Scientist: The target is a CspA-family cold shock protein from Pseudonocardiaceae: MDHMATANERVHRGKVLQWNEEDGWGIIESPTIDSPIWTHFSTIDPADPNTSPGGYRRLRVNEAVDVTVERAEQDGYHWRATWVKGAQETAS

The starting nanobody, numbered sequentially, is: QVQLQESGGGLVQAGGSLRLSCAVSGISVSDTINYWYRQAPGKQRELVAIIAKSGGTQYADSAKGRFTISRDNTKNTVYLQMDNLKPEDTAVYYCNALDEEWRYWGQGTQVTVSS

Predicted starting complex, target first:
Amino acid sequence: MDHMATANERVHRGKVLQWNEEDGWGIIESPTIDSPIWTHFSTIDPADPNTSPGGYRRLRVNEAVDVTVERAEQDGYHWRATWVKGAQETAS
Amino acid sequence: QVQLQESGGGLVQAGGSLRLSCAVSGISVSDTINYWYRQAPGKQRELVAIIAKSGGTQYADSAKGRFTISRDNTKNTVYLQMDNLKPEDTAVYYCNALDEEWRYWGQGTQVTVSS
């Protein structure tokens, strides 16, 4: 399905504000997105070093991340992550 | 316009090898992190391999020891060498490039491994 697999996605820089490890979700803030981003663990890039094979994927509070988003109504939030990964350290 | 085009897929017998290519235009692969993903019918897309800007590589457990990601900056092309192929490797393989602003996707190439 070309549309689902091939649509290019704008990347935003963000920071993890909260992470509920027991429930597998959290909140990301980004200077380029006008309100907090609801983030489910299933959107964490499978190769992110914080991801456990067969276990819980997680983010850490204050971690810098790259994130793609969609407009969605989720638990009182207006943005939902579609993909998230820990930001690479190679850029200053 | 940025474009990623996969090639090199096809039908191969178990134990065989294939090399996938991802030709990139519109950006330099030296400025990106490059990924290979795969998606088998009825399954979620899964990561296979990563090559960082620095050239460091990472692999999913299912690919370790059998698959090798590489990048040729002169040809602006990313490769996935797949050895000792198994029927479980049957999937559409997608390349992906990440720069500072976008995640870019190719259209996919079918790999079918027969027993």
């Amino acid at each position: 399905m070309d549309h689902m697999a091939t649509a290019n996605e704008r990347v935003h820089r963000g920071k993890v504000l909260q992470w509920n490890e027991e429930d597998g979700w959290g909140i990301i803030e980004s200077p380029t997105i006008d309100s907090p981003i609801w983030t489910h663990f299933s959107t964490i890039d499978p190769a992110d070093p914080n991801t456990s094979p067969g276990g819980y994927r997680r983010l850490r509070v204050n971690e810098a991340v790259d994130v793609t988003v969609e407009r969605a109504e989720q638990d009182g939030y207006h943005w939902r992550a579609t993909w998230v990964k820990g930001a690479q350290e190679t850029a200053s | 316009q940025v474009q990623l085009q996969e090639s090199g897929g096809g039908l191969v017998q178990a134990g065989g090898s294939l090399r996938l290519s991802c030709a990139v235009s519109g950006i330099s692969v030296s400025d990106t992190i490059n990924y290979w993903y795969r998606q088998a019918p009825g399954k979620q897309r899964e990561l296979v391999a990563i090559i960082a800007k620095s050239g460091g590589t990472q692999y999913a457990d299912s690919a370790k020891g059998r698959f090798t990601i590489s990048r040729d900056n002169t040809k602006n092309t990313v490769y996935l060498q797949m050895d000792n192929l198994k029927p479980e490797d049957t999937a559409v393989y997608y390349c992906n490039a990440l720069d500072e602003e976008w995640r870019y996707w190719g259209q996919g190439t079918q790999v079918t491994v027969s027993s």

Colleague: All structures and effects on binding here are predictions, with no measurements behind them.

Scientist: What do Y35I and R103G do? Binder Tyr35 only grazes the target, while Arg103 makes a backbone hydrogen bond and a salt bridge with target Glu9 and rests on target Trp83.

Colleague: Computed binding goes down sharply, and no reliable pose emerges. Losing the salt bridge may contribute, but the two mutations cannot be separated.

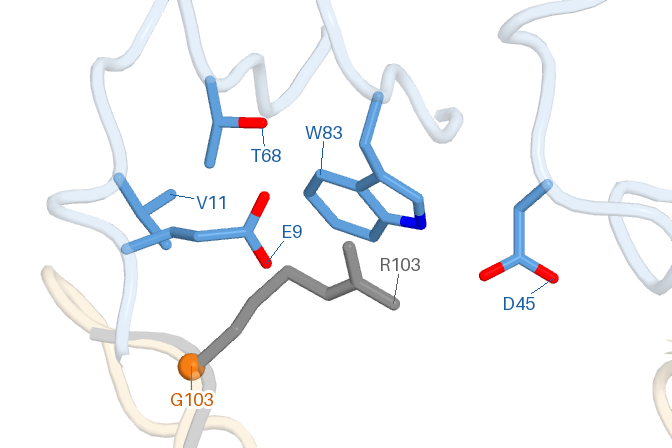
R103G near target Glu9 and Trp83, with the old side chain in gray, the new in orange and target residues in blue. In every panel, a dashed line is a polar contact in that particular model; the text follows the consensus of the predictions, so the two can differ.

Scientist: And A52E with E100K? Binder Ala52 has no stable contact, and Glu100 just brushes target Val11.

Colleague: This mutant comes out ahead in the prediction and becomes the working design. Glu52 makes no stable contact either, and Lys100 only skims target Val11 and Gln88. Binder Tyr35 now packs against target Asp45, but the mutated residues' own contacts don't explain the gain.

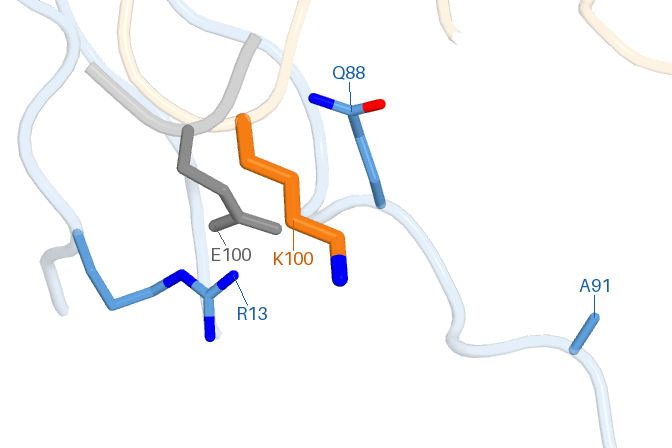
E100K with target Arg13, Gln88 and Ala91.

Scientist: What about Q58N, L98S and D99S? Gln58 lies against target Ala47, Leu98 against target Trp83 and Gln88, and Asp99's backbone hydrogen-bonds to that glutamine.

Colleague: They are predicted to be neutral and aren't kept. All three new residues make only glancing contact. Binder Ile33 and Glu52 gain packing and a salt bridge, respectively, with target Lys85, which may compensate.

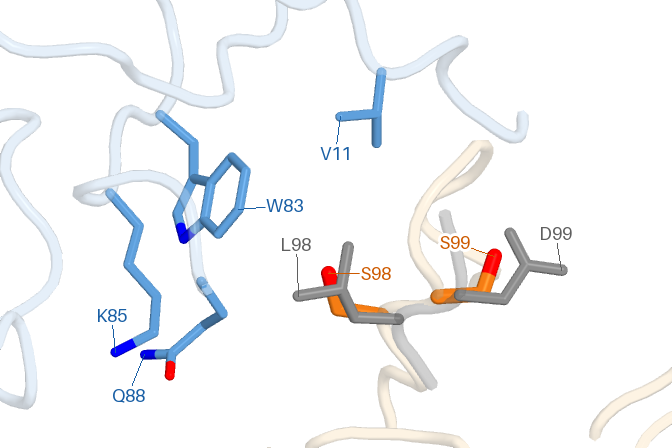
L98S and D99S with target Val11, Trp83 and Gln88.

Scientist: Take Y35R with R103E. In the working design, Tyr35 hydrogen-bonds to target Asp45, and Arg103 contacts target Glu9, Thr68 and Trp83.

Colleague: The predicted effect is strongly negative, with no dependable docking. A glutamate at 103 would plausibly repel target Glu9, although replacing the tyrosine could matter too.

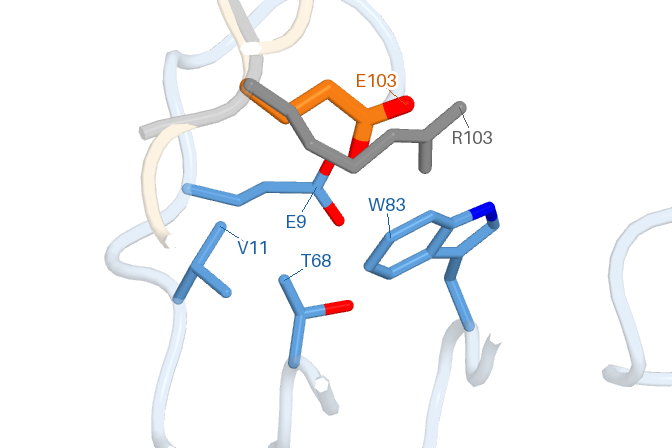
R103E with target Glu9, Thr68 and Trp83.

Scientist: How do I33A, Y35F and D99Q fare? Ile33 grazes target Lys85 and Gln88, Tyr35 bonds to target Asp45, and Asp99's backbone to target Gln88.

Colleague: They fall far behind in the prediction, leaving the pose uncertain. Phenylalanine lacks the hydroxyl for that bond to the aspartate, which is one possible cause among the three changes.

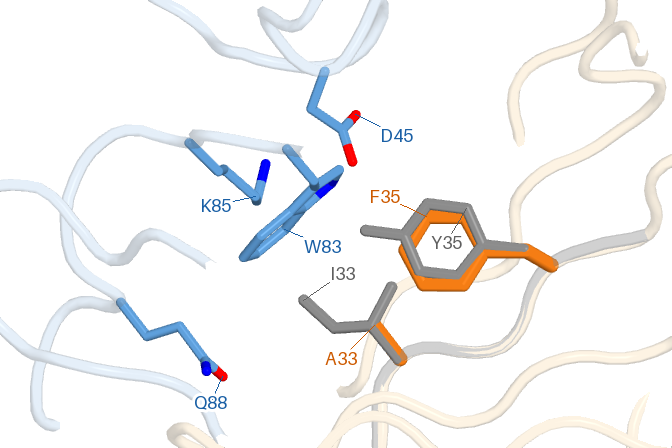
Y35F and I33A with target Asp45, Trp83 and Lys85.

Scientist: And K100Q, E101Y and W102D, all in CDR3? Lys100 makes little contact, Glu101 pairs backbones with target Val11, and Trp102 lies along target Asn8, Glu9 and Arg10.

Colleague: Computed binding drops steeply, and the binder cannot be placed with confidence. Aspartate would remove tryptophan's broad surface and put negative charge near target Glu9, possibly explaining part of the loss.

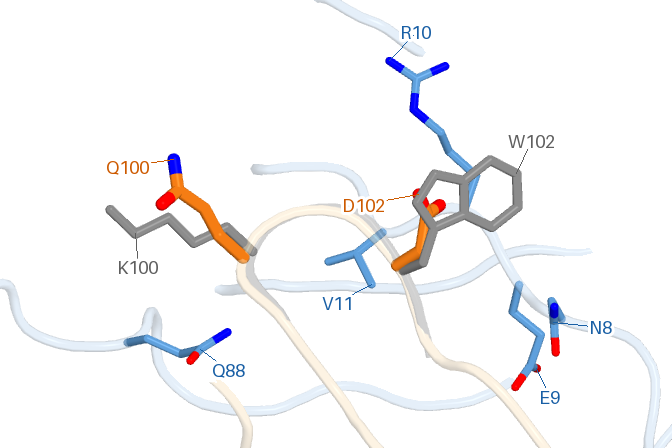
W102D and K100Q with target Asn8, Glu9, Arg10 and Gln88.

Scientist: What does D99P do alone, where the binder's backbone bonds to target Gln88?

Colleague: It is predicted to be highly deleterious, with no trustworthy pose. Proline has no amide hydrogen to donate and restricts the backbone, so it probably disturbs the shape of CDR3.

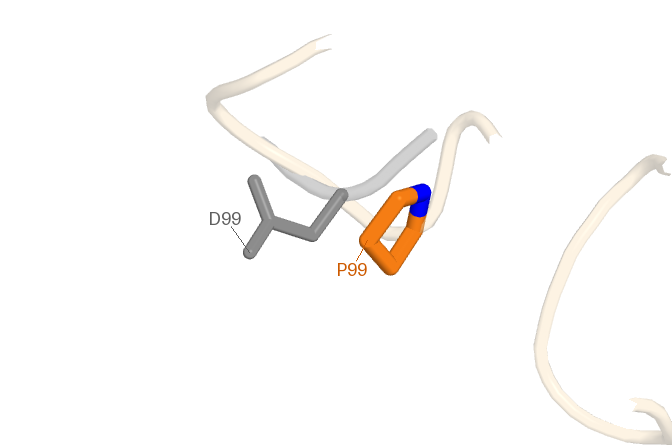
Close-up of D99P in the binder.

Scientist: Consider Y35M with L98D. Tyr35 bonds to target Asp45, and Leu98 sits against target Trp83 and Gln88.

Colleague: The predicted effect is heavily negative, and the complex is poorly defined. Methionine cannot replace the hydroxyl, and a carboxylate is costly to bury against an indole ring. Either could be responsible.

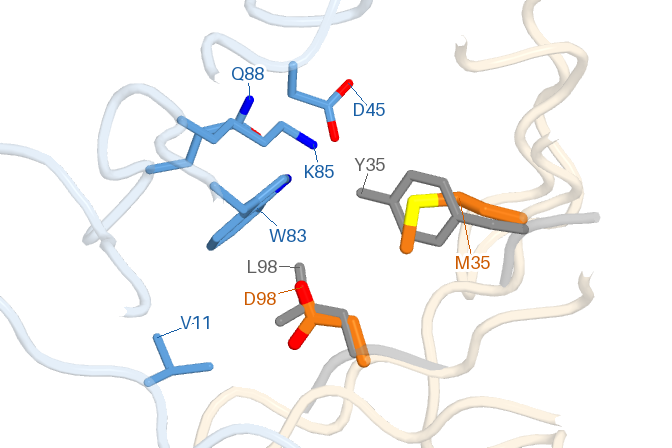
L98D and Y35M with target Asp45, Trp83 and Gln88.

Scientist: What about Y104F? That binder tyrosine leans on target Asn8.

Colleague: Computed binding is essentially unchanged, so the tyrosine stays. Phenylalanine packs against the same asparagine, suggesting that the hydroxyl adds little here.

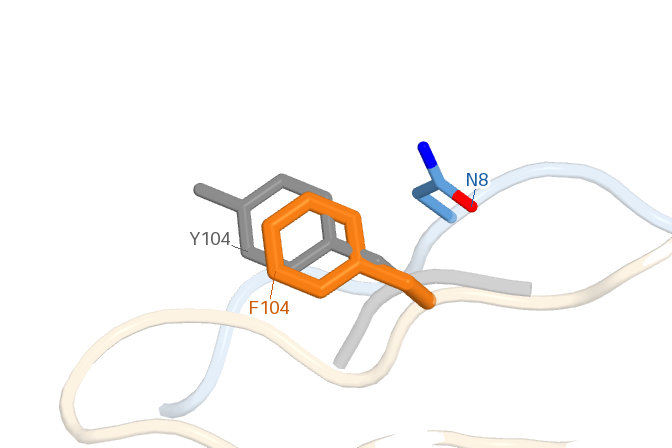
Y104F with target Asn8.

Scientist: And Y104Q, at that same contact with target Asn8?

Colleague: It comes out behind in the prediction. Gln104 keeps the contact and even adds a hydrogen bond, while target Ala47 trades binder Gln58 for Glu52 as a packing partner. A flat ring seems worth more than the new bond, perhaps because a flexible polar chain must give up motion and water to form it.

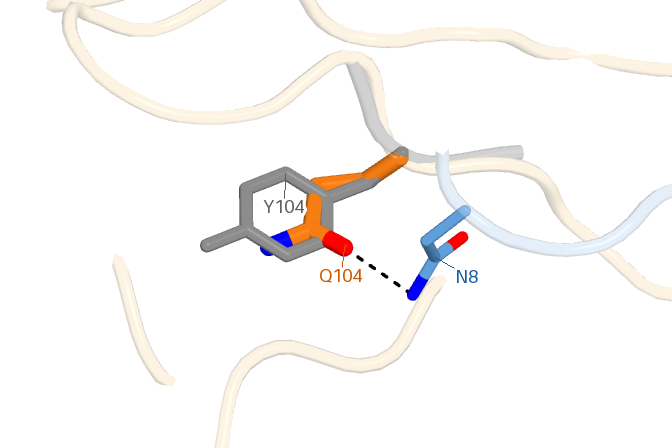
Y104Q with target Asn8.

Scientist: How about Q58S with D99H? Gln58 touches target Ala47, and Asp99 has its backbone bond to target Gln88.

Colleague: Computed binding goes far down, with no reliable contacts to inspect. Serine at 99 is tolerated in an earlier combination, so histidine's bulk may strain the loop, but shortening residue 58 could also cost packing.

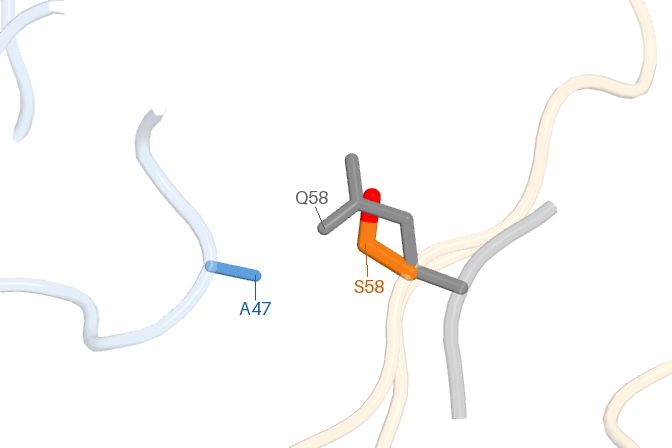
Q58S with target Ala47.

Scientist: What happens with E101M and R103Y? The old residues pair backbones with target Val11 and Glu9, respectively, and Arg103 adds its salt bridge and packing.

Colleague: The pair is predicted to be severely deleterious and yields no clear pose. Tyrosine could in principle pack against target Trp83, but cannot supply the positive charge, a likely contributor.

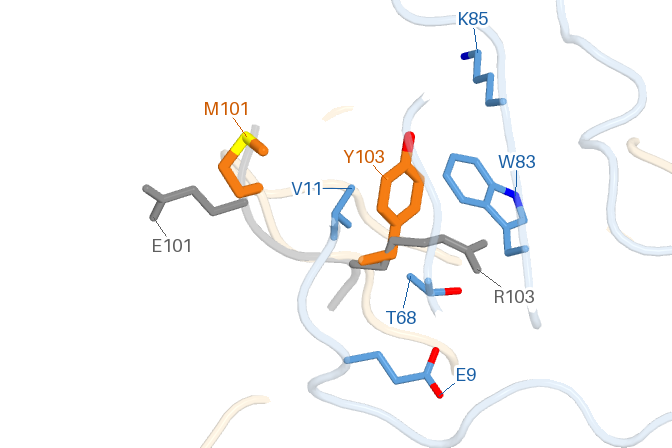
R103Y and E101M with target Glu9, Val11 and Trp83.

Scientist: And L98K with R103G? Both old residues touch target Trp83, and the arginine also holds target Glu9.

Colleague: This mutant lands far behind in the prediction, its placement unresolved. It may lose packing around the tryptophan, and a positive charge at 98 apparently cannot stand in for the arginine.

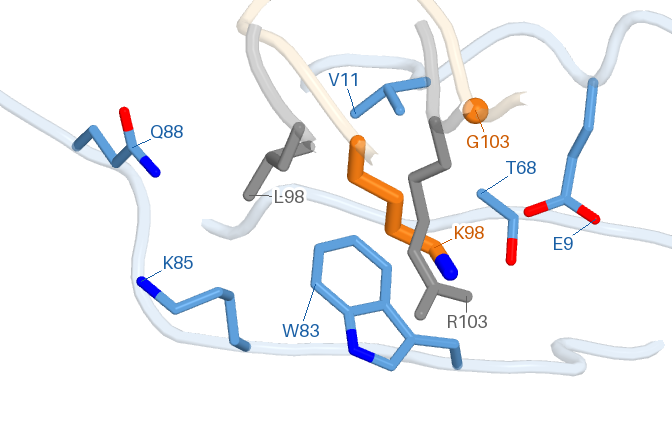
R103G and L98K with target Glu9, Trp83 and Gln88.

Scientist: What about Y35W alone, replacing the tyrosine that bonds to and packs against target Asp45?

Colleague: Its predicted effect is strongly negative, without a credible pose. Here the loss traces to position 35 itself. Being aromatic seems insufficient: the larger indole probably fits poorly and cannot put a donor where the hydroxyl sits.

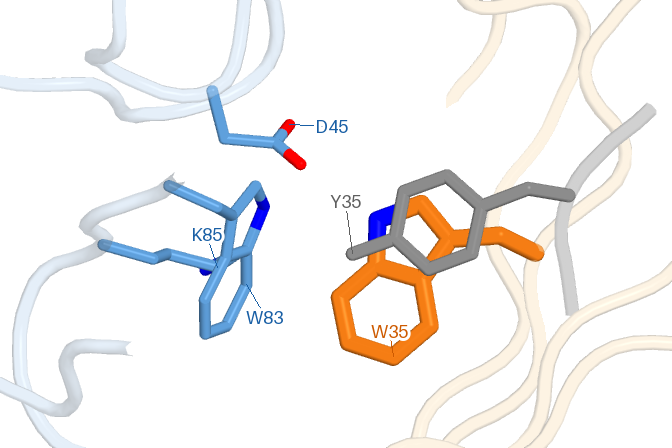
Y35W with target Asp45, Trp83 and Lys85.

Scientist: And I33F, nearby in CDR1? Ile33 only brushes target Lys85 and Gln88.

Colleague: It comes out level in the prediction and isn't adopted. Phe33 packs against target Ala47 and Lys85, so added contact need not bring a computed gain.

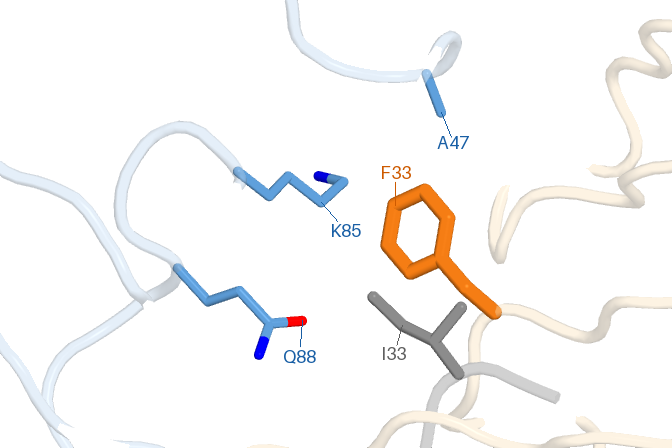
I33F with target Ala47, Lys85 and Gln88.

Scientist: Take I50H, D99Q and E101S. Ile50 rests on target Ala47, while the backbones of Asp99 and Glu101 bond to target Gln88 and Val11, respectively.

Colleague: Computed binding falls a long way, and the pose shifts. His50 hardly reaches the alanine, and Gln99 has no stable contact. Ser101 keeps its backbone bond, so the other two mutations look likelier causes, though none is isolated.

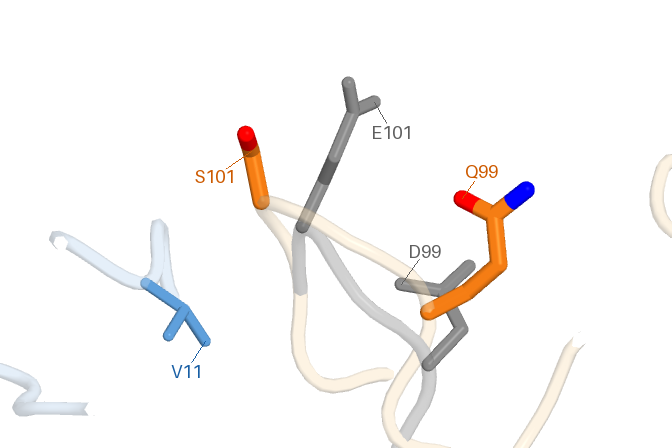
E101S and D99Q with target Val11.

Scientist: What does Q58W do? This CDR2 glutamine lies against target Ala47.

Colleague: It is predicted to be beneficial and joins the working design. Trp58 covers target Pro46 as well as Ala47, and its broad ring probably suits that nonpolar patch of loop. Binder Tyr35 gains a hydrogen bond to target Trp83. Binder Glu52 forms a salt bridge with target Lys85, though it also nears the like charge of target Asp45.

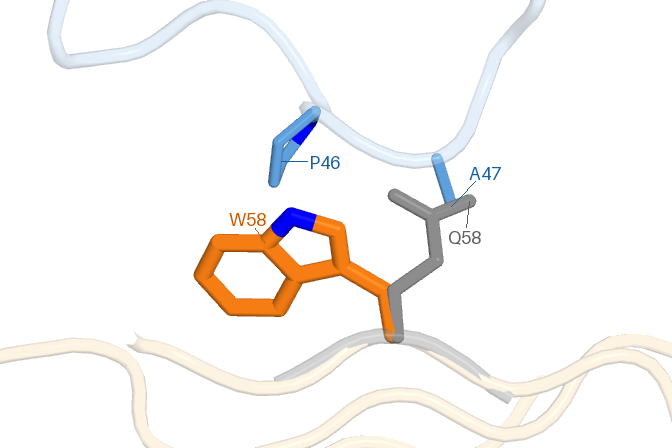
Q58W with target Pro46 and Ala47.

Scientist: And R103F with Y104H? Arg103 still engages target Glu9, Thr68 and Trp83, and Tyr104 leans on target Asn8.

Colleague: The predicted effect is large and negative. Phe103 retains the backbone bond and tryptophan packing, but loses the salt bridge and threonine contact. His104 packs against the asparagine and hydrogen-bonds to it. That points toward the arginine's side chain, without clearing the histidine.

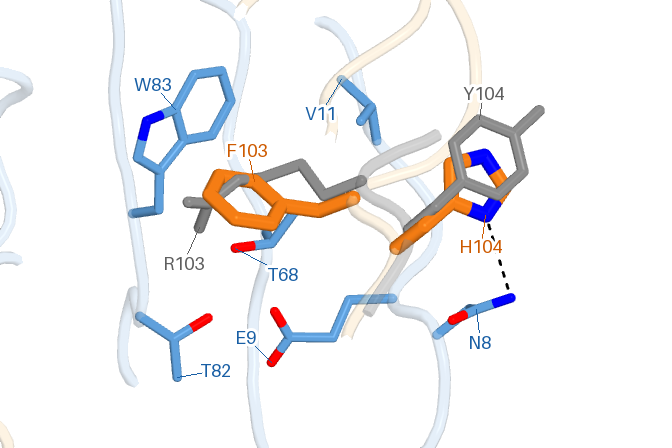
R103F and Y104H with target Asn8, Glu9, Thr68 and Trp83.

Scientist: How do I33L, I50S and L98V fare? Ile33 grazes target Lys85, Ile50 contacts target Pro46 and Ala47, and Leu98 sits on target Trp83.

Colleague: Computed binding goes up, and all three enter the working design. Leu33 packs against target Trp83 and Lys85, Val98 stays on the tryptophan, and Ser50 only skims target Ala47. Binder Tyr35 now packs against that tryptophan too, and binder Arg103 hydrogen-bonds to the backbone of target Thr82. A closer fit around the indole may outweigh the contact lost at 50, but no single mutation can take credit.

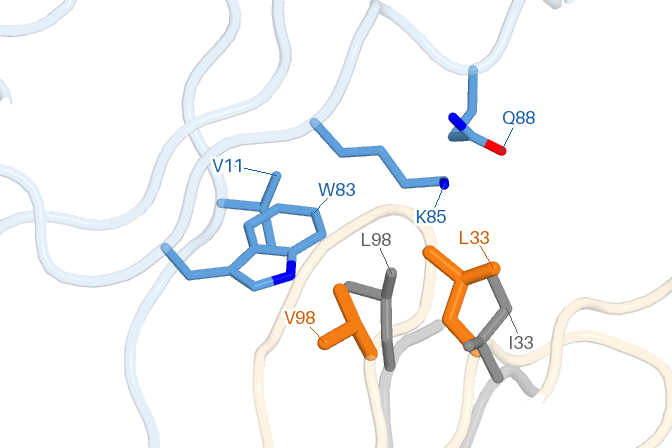
L98V and I33L with target Trp83 and Lys85.

Scientist: Which design is best overall?

Colleague: This one, carrying I33L, I50S, A52E, Q58W, L98V and E100K. It is far ahead of the start in the prediction, with a confidently modelled interface. Its sequence is: QVQLQESGGGLVQAGGSLRLSCAVSGISVSDTLNYWYRQAPGKQRELVASIEKSGGTWYADSAKGRFTISRDNTKNTVYLQMDNLKPEDTAVYYCNAVDKEWRYWGQGTQVTVSS

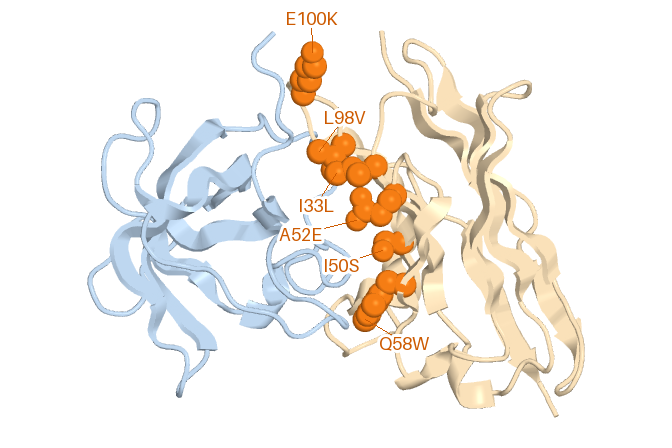
The final complex, with the target pale blue, the binder pale orange and side chains that differ from the start as orange spheres.

Scientist: So what does this target want from a binder?

Colleague: The predictions favor a CDR3 whose residues 101 and 103 pair backbones with target Val11 and Glu9, with arginine at 103 supplying the salt bridge. Binder Trp102, Trp105 and a tyrosine or phenylalanine at 104 line the same stretch around target Asn8. They also favor binder Tyr35 bonding to target Asp45 and Trp83, aliphatic side chains at 33 and 98 against that tryptophan, and binder Trp58 over target Pro46 and Ala47.

They disfavor tryptophan at binder position 35, proline at 99 and glutamine at 104. Every mutant that replaces Tyr35, Trp102 or Arg103, puts a charge at 98, or enlarges residue 99 also loses heavily in computed binding, though most of that evidence comes from combined mutations.